Recognizing a mixed polar and aromatic surface on a SnoaL-like protein

A surface that sets oily rings beside charged groups poses a double problem: a partner must cover the rings while giving the charges either water or a counterion. Such a site, on a SnoaL-like domain-containing protein from Actinomycetes, was the target of a 63-residue minibinder. All structures and binding effects here were model predictions, and experiments might show otherwise.

Target sequence: MTATHEVSTRELAELVETGKIERVLFDYAYNLDMNRPDDLVALFTEDCYVAYGPDFGADGRAAYRETLDGIGTFFTATSHHVSNIVVDFSDDLTSAKVRSVLYAWHRYTKEGKADGYFFGQYHDDFVRDDEHGWRFSRRELRASGVVDFHVKKQIPIGRS

Starting binder sequence: NKVDREKYHIIQAYYVDADEYDDEVIQDLADLVKDNPDVAIEVEPAIYDGVPSYFITIFKRRQ

Modelled complex:
């Protein structure tokens, strides 16, 4: 008659589904660094939206796939590091809002250019279905700051 | 004047503040085209959030 420590069905489900979402986040970073754009976009829904800057984004998986040709064009190497992951599930566990911290190192194809660093956050929407599991329906990149990264206007993290 | 979207697709597009569009940025874009003959660039003046800016679109030739 030892008292048992119980985890609710909801708590267990959220733990398991968080683990699956974390795998998708890590697979994204890996596929980006390995320059595997077909595997990377398979993590997205067909009608996804990817926002990289103010009023700029890829509308749909096909358009996003095309923009990924830039990775091999601009950089000879990248290293993307995602952490501090927080998942907020819908009541029926079929969607989630996910925020995470990113920093990324970039080595440019341009000879002599200093390595670039990006620091920011991902703000993501996820959906799940039985056939594909969890996939991004939306990904938004927000910047805390950069070091020697190419000059562009960015969506700020909103620190007041 | 415009890049032929049947032959090229977008690989990046972004705003930069006009006062940050300096010789270094211009040289980086010129070097990108020089080093990558399948890349084309459009630069358009713009106003973003009340700030004079440029909108830069970088394209790669379709294969």
């Amino acid at each position: 008659m030892t008292a048992t420590h119980e985890v609710s069905t909801r708590e267990l489900a959220e733990l398991v589904e968080t683990g699956k979402i974390e795998r998708v986040l890590f697979d994204y970073a890996y596929n980006l660094d390995m320059n595997r754009p077909d595997d990377l976009v398979a993590l997205f829904t067909e009608d996804c939206y990817v926002a990289y800057g103010p009023d700029f984004g890829a509308d749909g998986r096909a358009a996003y796939r095309e923009t990924l040709d830039g990775i091999g064009t601009f950089f000879t190497a990248t290293s993307h590091h995602v952490s501090n992951i927080v998942v907020d599930f819908s009541d029926d566990l079929t969607s989630a809002k996910v925020r995470s911290v990113l920093y990324a190192w970039h080595r440019y194809t341009k000879e002599g250019k200093a390595d670039g660093y990006f620091f920011g956050q991902y703000h993501d929407d996820f959906v799940r279905d039985d056939e594909h599991g969890w996939r991004f329906s939306r990904r938004e990149l927000r910047a805390s700051g950069v070091v020697d990264f190419h000059v562009k206007k960015q969506i700020p993290i909103g620190r007041s | 004047n415009k890049v032929d979207r049947e032959k090229y697709h977008i690989i990046q597009a972004y705003y930069v503040d006009a006062d940050e569009y300096d010789d270094e940025v211009i040289q980086d874009l010129a070097d990108l085209v020089k080093d990558n003959p399948d890349v084309a660039i459009e630069v358009e003046p713009a106003i973003y959030d009340g700030v004079p800016s440029y909108f830069i679109t970088i394209f790669k030739r379709r294969q």

The binder's first strand ran past the target's helical stretch from Glu66 to Phe74, its strand residue Phe56 and its loop from His150 to Lys153. The binder's helix faced target Lys110 and Lys113. Each step placed several mutations in the current lead, initially this starting binder.

Introduced into the current lead, Ile11 to Tyr, Tyr15 to Trp and Ile58 to Val produced a large predicted loss in binding. Ile11 had lain against target Asp69, Gly70, Thr73 and Phe74, Tyr15 had shared a backbone hydrogen bond with target Lys153, and Ile58, in the third strand, had touched target Phe74. The variant could not be placed reliably, perhaps because the larger rings crowded the first strand.

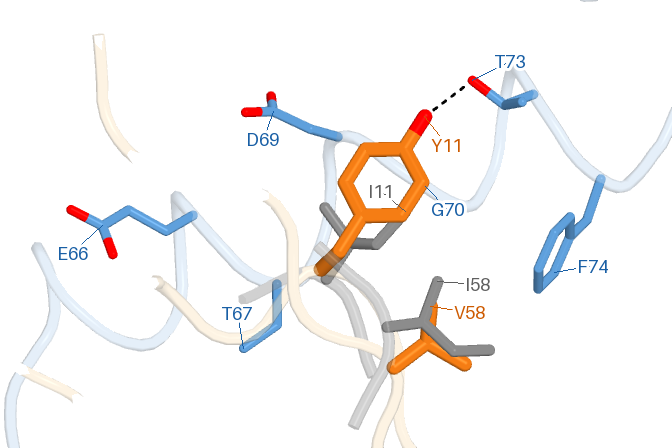
Ile11 to Tyr and Ile58 to Val near target Asp69, Gly70, Thr73 and Phe74, with old side chains gray, new ones orange and target residues blue. Only one of the repeated predictions is pictured each time, with dashes for its possible hydrogen bonds; only those that persist from model to model count as bonds in the text.

Modelling Ile11 to Leu, Gln12 to Glu and Leu32 to Phe suggested much poorer binding. All the original residues had touched target Phe74, Leu32 reaching it from the binder's helix, and Gln12 had also hydrogen-bonded to target His150. The new arrangement was uncertain, but a charge beside that ring may have been costly.

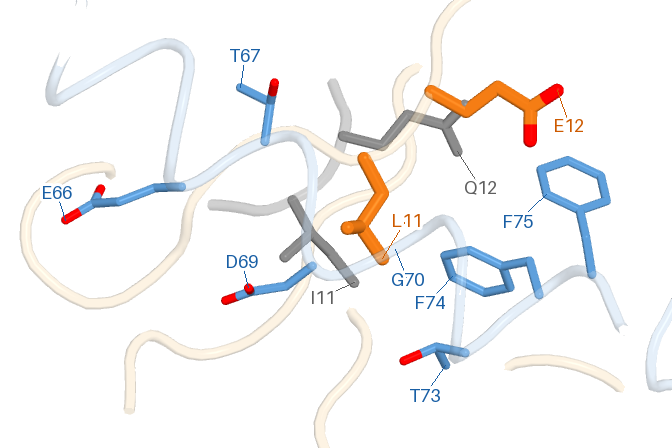
Ile11 to Leu and Gln12 to Glu near target Gly70, Thr73 and Phe74.

For Ile11 to Thr, Ala13 to Arg and Asp28 to Pro, the prediction was severe impairment, with no dependable bound structure. Ala13 had rested on target Phe56, where arginine may not have fitted. Proline could not replace the salt bridges from Asp28 to target Lys110 and Lys113, and tends to disrupt helices.

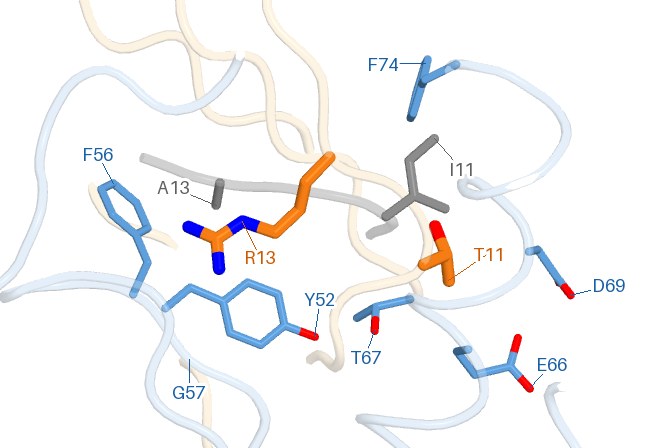
Ile11 to Thr and Ala13 to Arg near target Phe56, Asp69 and Phe74.

With the current lead as the baseline, Ile10 to Thr, Leu32 to Ile and Tyr48 to Thr sharply lowered predicted affinity. Ile10 had only grazed target Glu66 and Thr67, whereas Tyr48, in the second strand, had covered target Pro54, Asp55 and Lys153. Threonine probably lacked that reach, although the variant's position was unresolved.

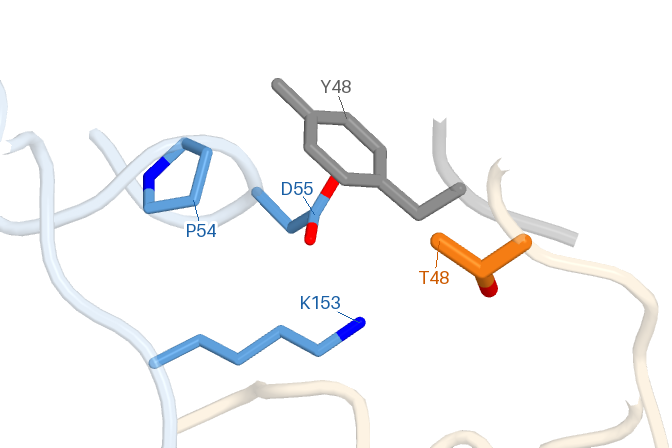
Tyr48 to Thr beside target Pro54, Asp55 and Lys153.

With Gln12 to Gly and Tyr14 to Phe, recognition was expected to deteriorate. Glycine kept neither the glutamine's contact with target Phe74 nor its hydrogen bond to target His150, while the ring at position 14 moved from target Lys152 to Val151. The missing side chain seemed the likelier cause.

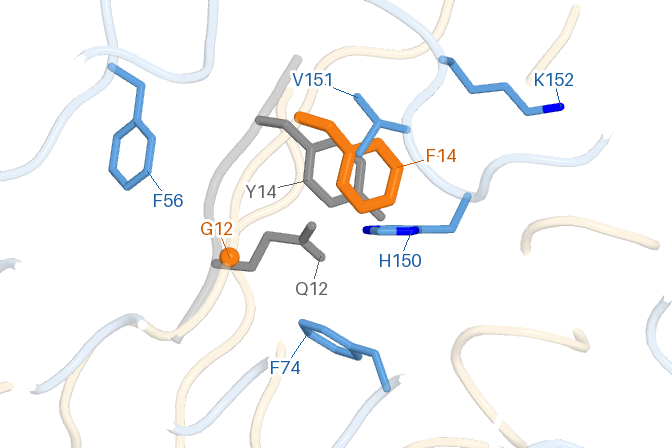
Tyr14 to Phe and Gln12 to Gly near target Phe74, His150, Val151 and Lys152.

Placed in the current lead, Ile11 to His and Arg62 to His produced a large computed loss and no trustworthy complex. A polar ring may have suited the surface around target Gly70 poorly. Histidine, shorter than arginine and mostly neutral, was also unlikely to preserve the salt bridge from Arg62, in the binder's tail, to target Glu66.

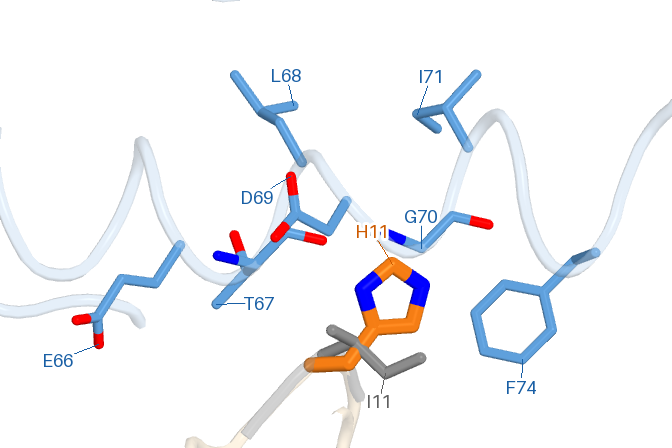
Ile11 to His, overlaid on the earlier design's pose, near target Asp69, Gly70 and Phe74.

Modelling His9 to Lys, Gln12 to Met and Glu20 to Asp pointed to far weaker binding, without a reliable placement. His9 had hydrogen-bonded to target Asp69 and the backbone of target Glu66, a geometry that lysine might not reproduce despite its favorable charge. Methionine lacked the amide of Gln12, while the loop residue Glu20 had merely brushed target Val151.

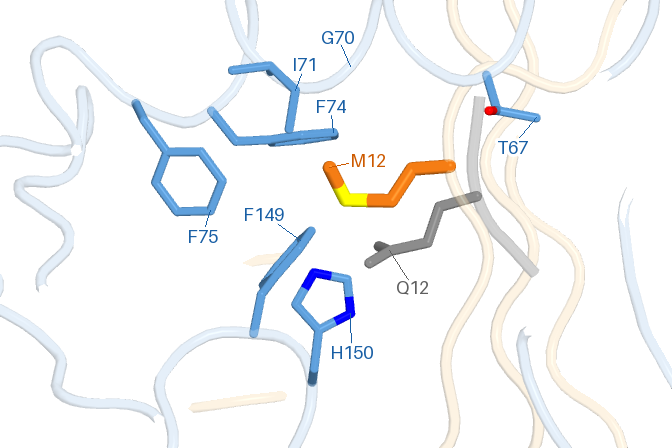
Gln12 to Met near target Gly70, Phe74 and His150.

For Lys34 to Arg, Ile41 to Val and Tyr54 to Lys, the forecast was impairment, with the bound arrangement in doubt. These residues, in the binder's helix, second strand and third strand respectively, had made no lasting contact with the target, so contacts did not explain the result.

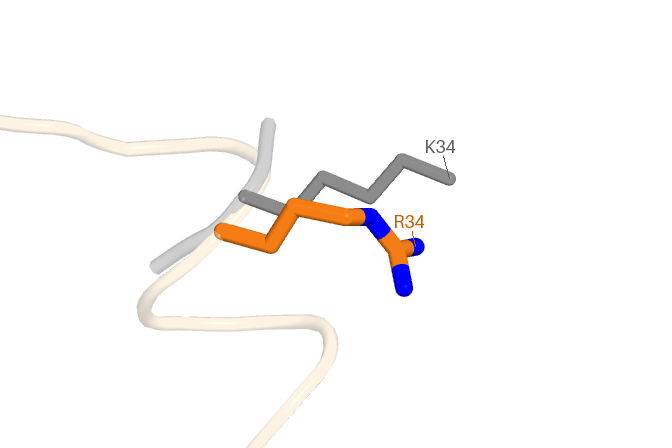
Lys34 to Arg, with no target residue near enough to be drawn.

Against the same baseline, His9 to Lys, Gln12 to Met and Ile58 to Val greatly lowered predicted affinity, again leaving the pose uncertain. The recurring pair at positions 9 and 12 cast suspicion on altered hydrogen bonding, though the shorter valine may also have withdrawn from target Phe74.

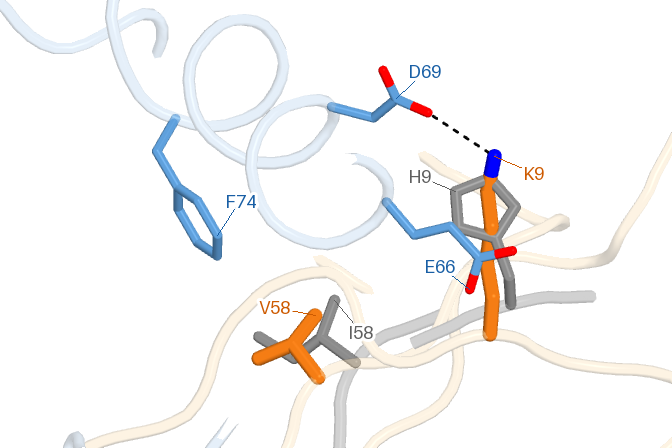
His9 to Lys and Ile58 to Val near target Glu66, Asp69 and Phe74.

With Tyr14 to Asn and Lys34 to Arg, recognition was expected to improve. Tyrosine had leaned on target Lys152, whereas asparagine touched target Val151 and Lys153 and hydrogen-bonded to the backbone of Lys152 and Lys153. This plausibly outweighed the loss of the backbone bond from binder Tyr15, since Arg34 stayed clear of the target. Both mutations entered the current lead.

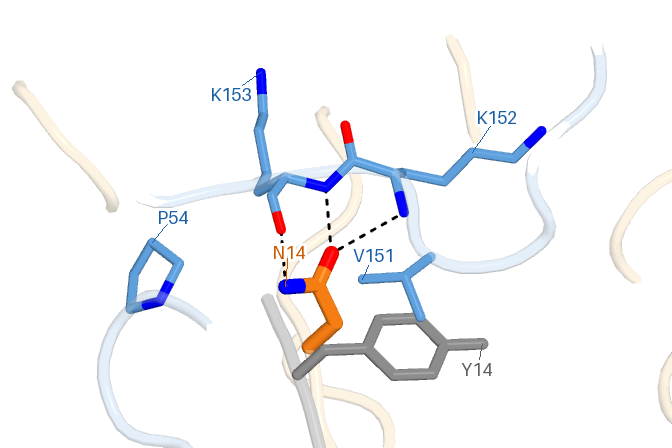
Tyr14 to Asn beside target Val151, Lys152 and Lys153.

Introduced into this new lead, Asn14 to Lys and Arg62 to Asn produced a steep predicted loss, with no credible pose. Lysine replaced the hydrogen-bonding amide with a positive charge near target Lys152 and Lys153, which probably repelled it. Asn62 could not form a salt bridge with target Glu66.

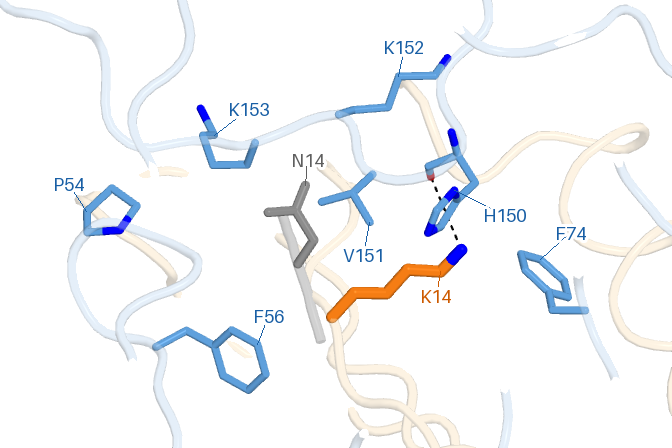
Asn14 to Lys near target Val151, Lys152 and Lys153.

Modelling Asp28 to Lys and Leu32 to Ile suggested much poorer binding. The structure was uncertain, but reversing the charge opposite target Lys110 and Lys113 would be expected to turn salt bridges into repulsion. Isoleucine, branched nearer the backbone, may also have met target Phe74 less well.

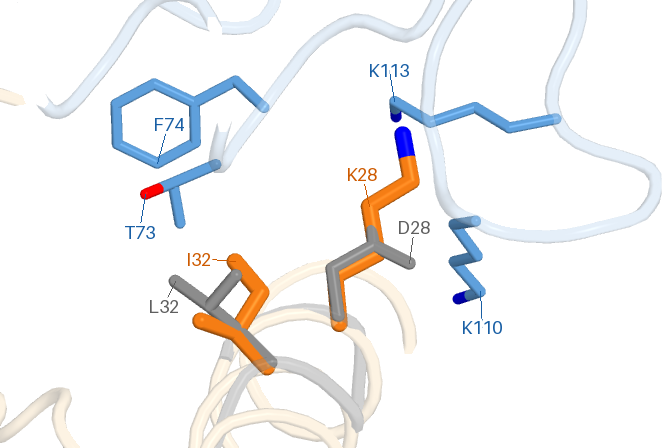
Asp28 to Lys and Leu32 to Ile, overlaid on the earlier design's pose, near target Phe74, Lys110 and Lys113.

For Ile11 to Met, Asn14 to Tyr and Pro52 to Asp, the prediction was improvement. Methionine kept the contacts with target Asp69, Gly70, Thr73 and Phe74, shedding one that isoleucine had by then made with Thr67. The restored Tyr14 touched target Val151 without the asparagine's hydrogen bonds, and Asp52, in the third strand, remained off the interface. Contacts alone did not explain the gain, though a flexible, unbranched chain may have fitted the target helix better. All three mutations were carried forward.

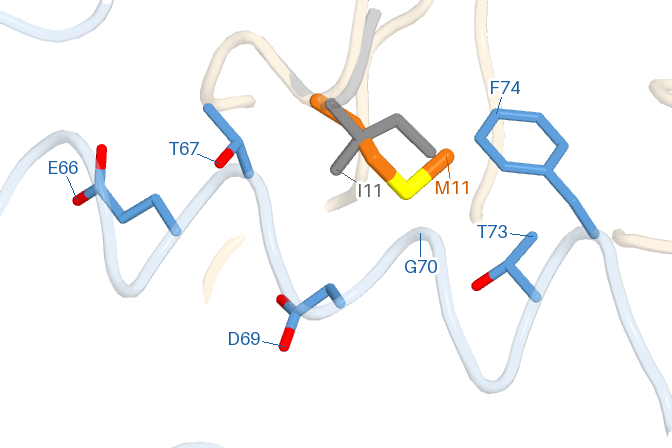
Ile11 to Met against target Asp69, Gly70, Thr73 and Phe74.

Relative to the current lead, Ala13 to Val, Asp17 to Glu and Leu32 to Phe lowered predicted affinity greatly and left the placement doubtful. Each enlarged a residue already in contact, with target Phe56, Lys153 and Phe74 respectively. Crowding was a plausible cause, since glutamate retained the charge needed for the salt bridge to target Lys153.

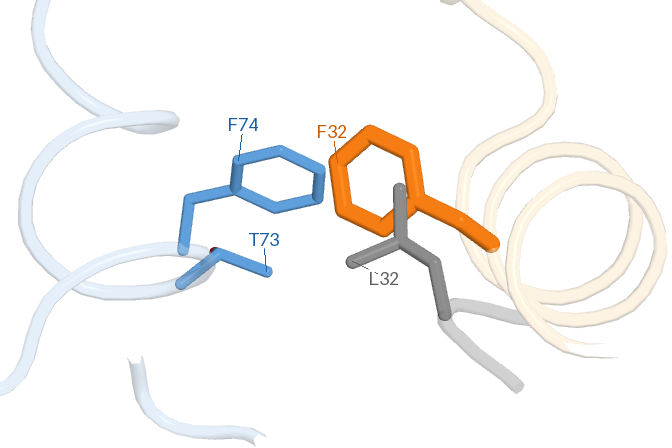
Leu32 to Phe beside target Thr73 and Phe74.

With Ala13 to Gly, Glu24 to Arg and Ile56 to Val, recognition was expected to improve. Glycine only skimmed target Phe56, where alanine had packed, and binder Gln12 lost its hydrogen bond to target His150. Binder positions 24, in the helix, and 56, in the third strand, had no stable target contact before or after. The cause was unclear, although removing a methyl group may have let the strand settle differently. All three joined the current lead.

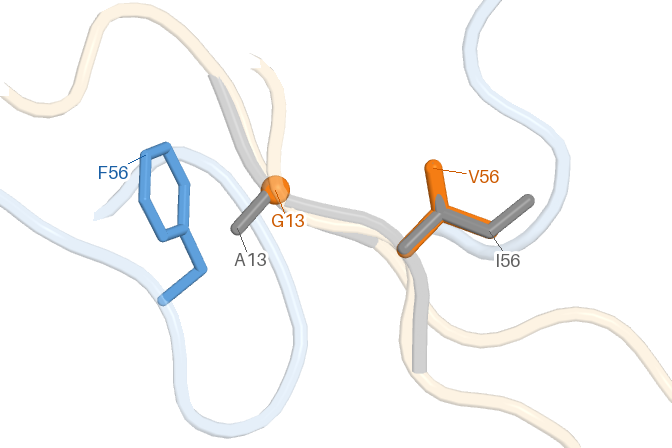
Ala13 to Gly and Ile56 to Val near target Phe56.

Added to that lead, Ile10 to Val, Gln12 to Arg and Ile58 to Thr produced a large computed loss, with no reliable structure. Ile10 had come to rest on target Phe56, Gln12 on target Phe74 and Val151, and Ile58 on target Phe74. Trimming the isoleucines and inserting a long cation probably spoiled this nonpolar packing.

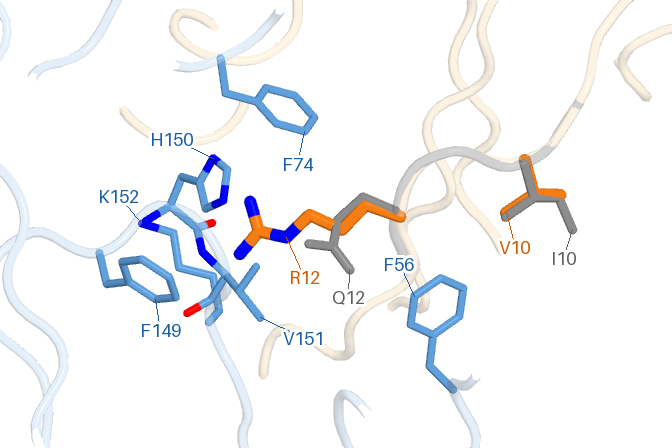
Gln12 to Arg and Ile10 to Val, overlaid on the earlier design's pose, near target Phe56, Phe74 and Val151.

Modelling Gly13 to Val, Tyr15 to Phe and Phe55 to Ile suggested far poorer binding and gave no secure pose. Tyr15 had regained its backbone bond to target Lys153 and also hydrogen-bonded to target Asp55, presumably through the hydroxyl that phenylalanine lacks. Valine added bulk beside target Phe56, while isoleucine replaced the third-strand ring that had lain against it.

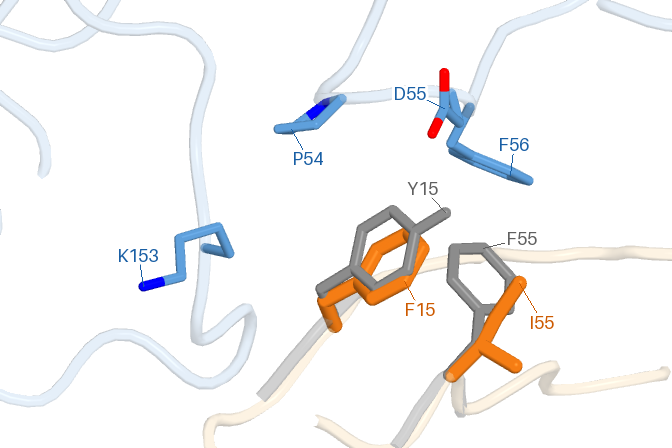
Tyr15 to Phe and Phe55 to Ile, overlaid on the earlier design's pose, near target Pro54, Asp55, Phe56 and Lys153.

The best design overall was the lead obtained with Gly13, Arg24 and Val56, which also carried Met11, Arg34 and Asp52. It was predicted to bind far better than the start, with a confidently modelled interface.

Final binder sequence: NKVDREKYHIMQGYYVDADEYDDRVIQDLADLVRDNPDVAIEVEPAIYDGVDSYFVTIFKRRQ

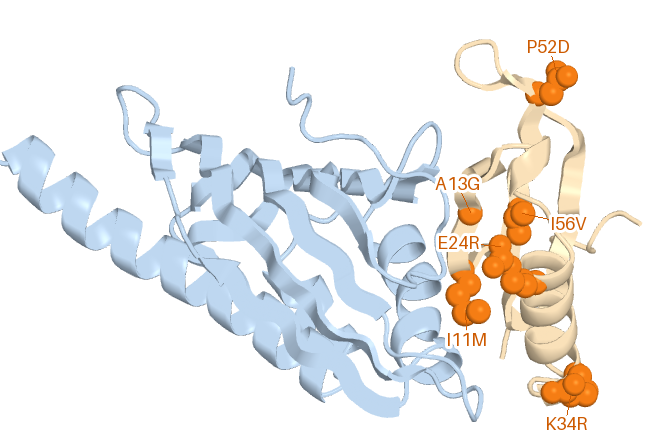
The whole final complex, with the target pale blue, the binder pale orange and side chains that differ from the start as orange spheres.

Because mutations always came in groups, preferences at single positions remained inferences. The predictions favored a first strand with His9 hydrogen-bonded to target Asp69, flexible Met11 along the target helix, neutral Gln12, glycine or alanine at position 13, and Tyr15 bonded to target Asp55 and Lys153. Position 14 accepted tyrosine or asparagine. Binder Met11, Gln12, Leu32 and Ile58 enclosed target Phe74, binder Ile10 and Phe55 covered target Phe56, and binder Tyr48 met target Pro54.

Around this packing, the predictions favored complementary polar groups: binder Asp17 opposite target Lys153, Asp28 opposite target Lys110 and Lys113, Asp31 opposite target Lys110, Arg62 opposite target Glu66, and Lys60 hydrogen-bonded to target Thr73. They disfavored designs with rings at binder position 11, a replacement for Gln12, anything larger than alanine at 13, lysine at 14 or 28, or reshaped side chains at 32 and 58.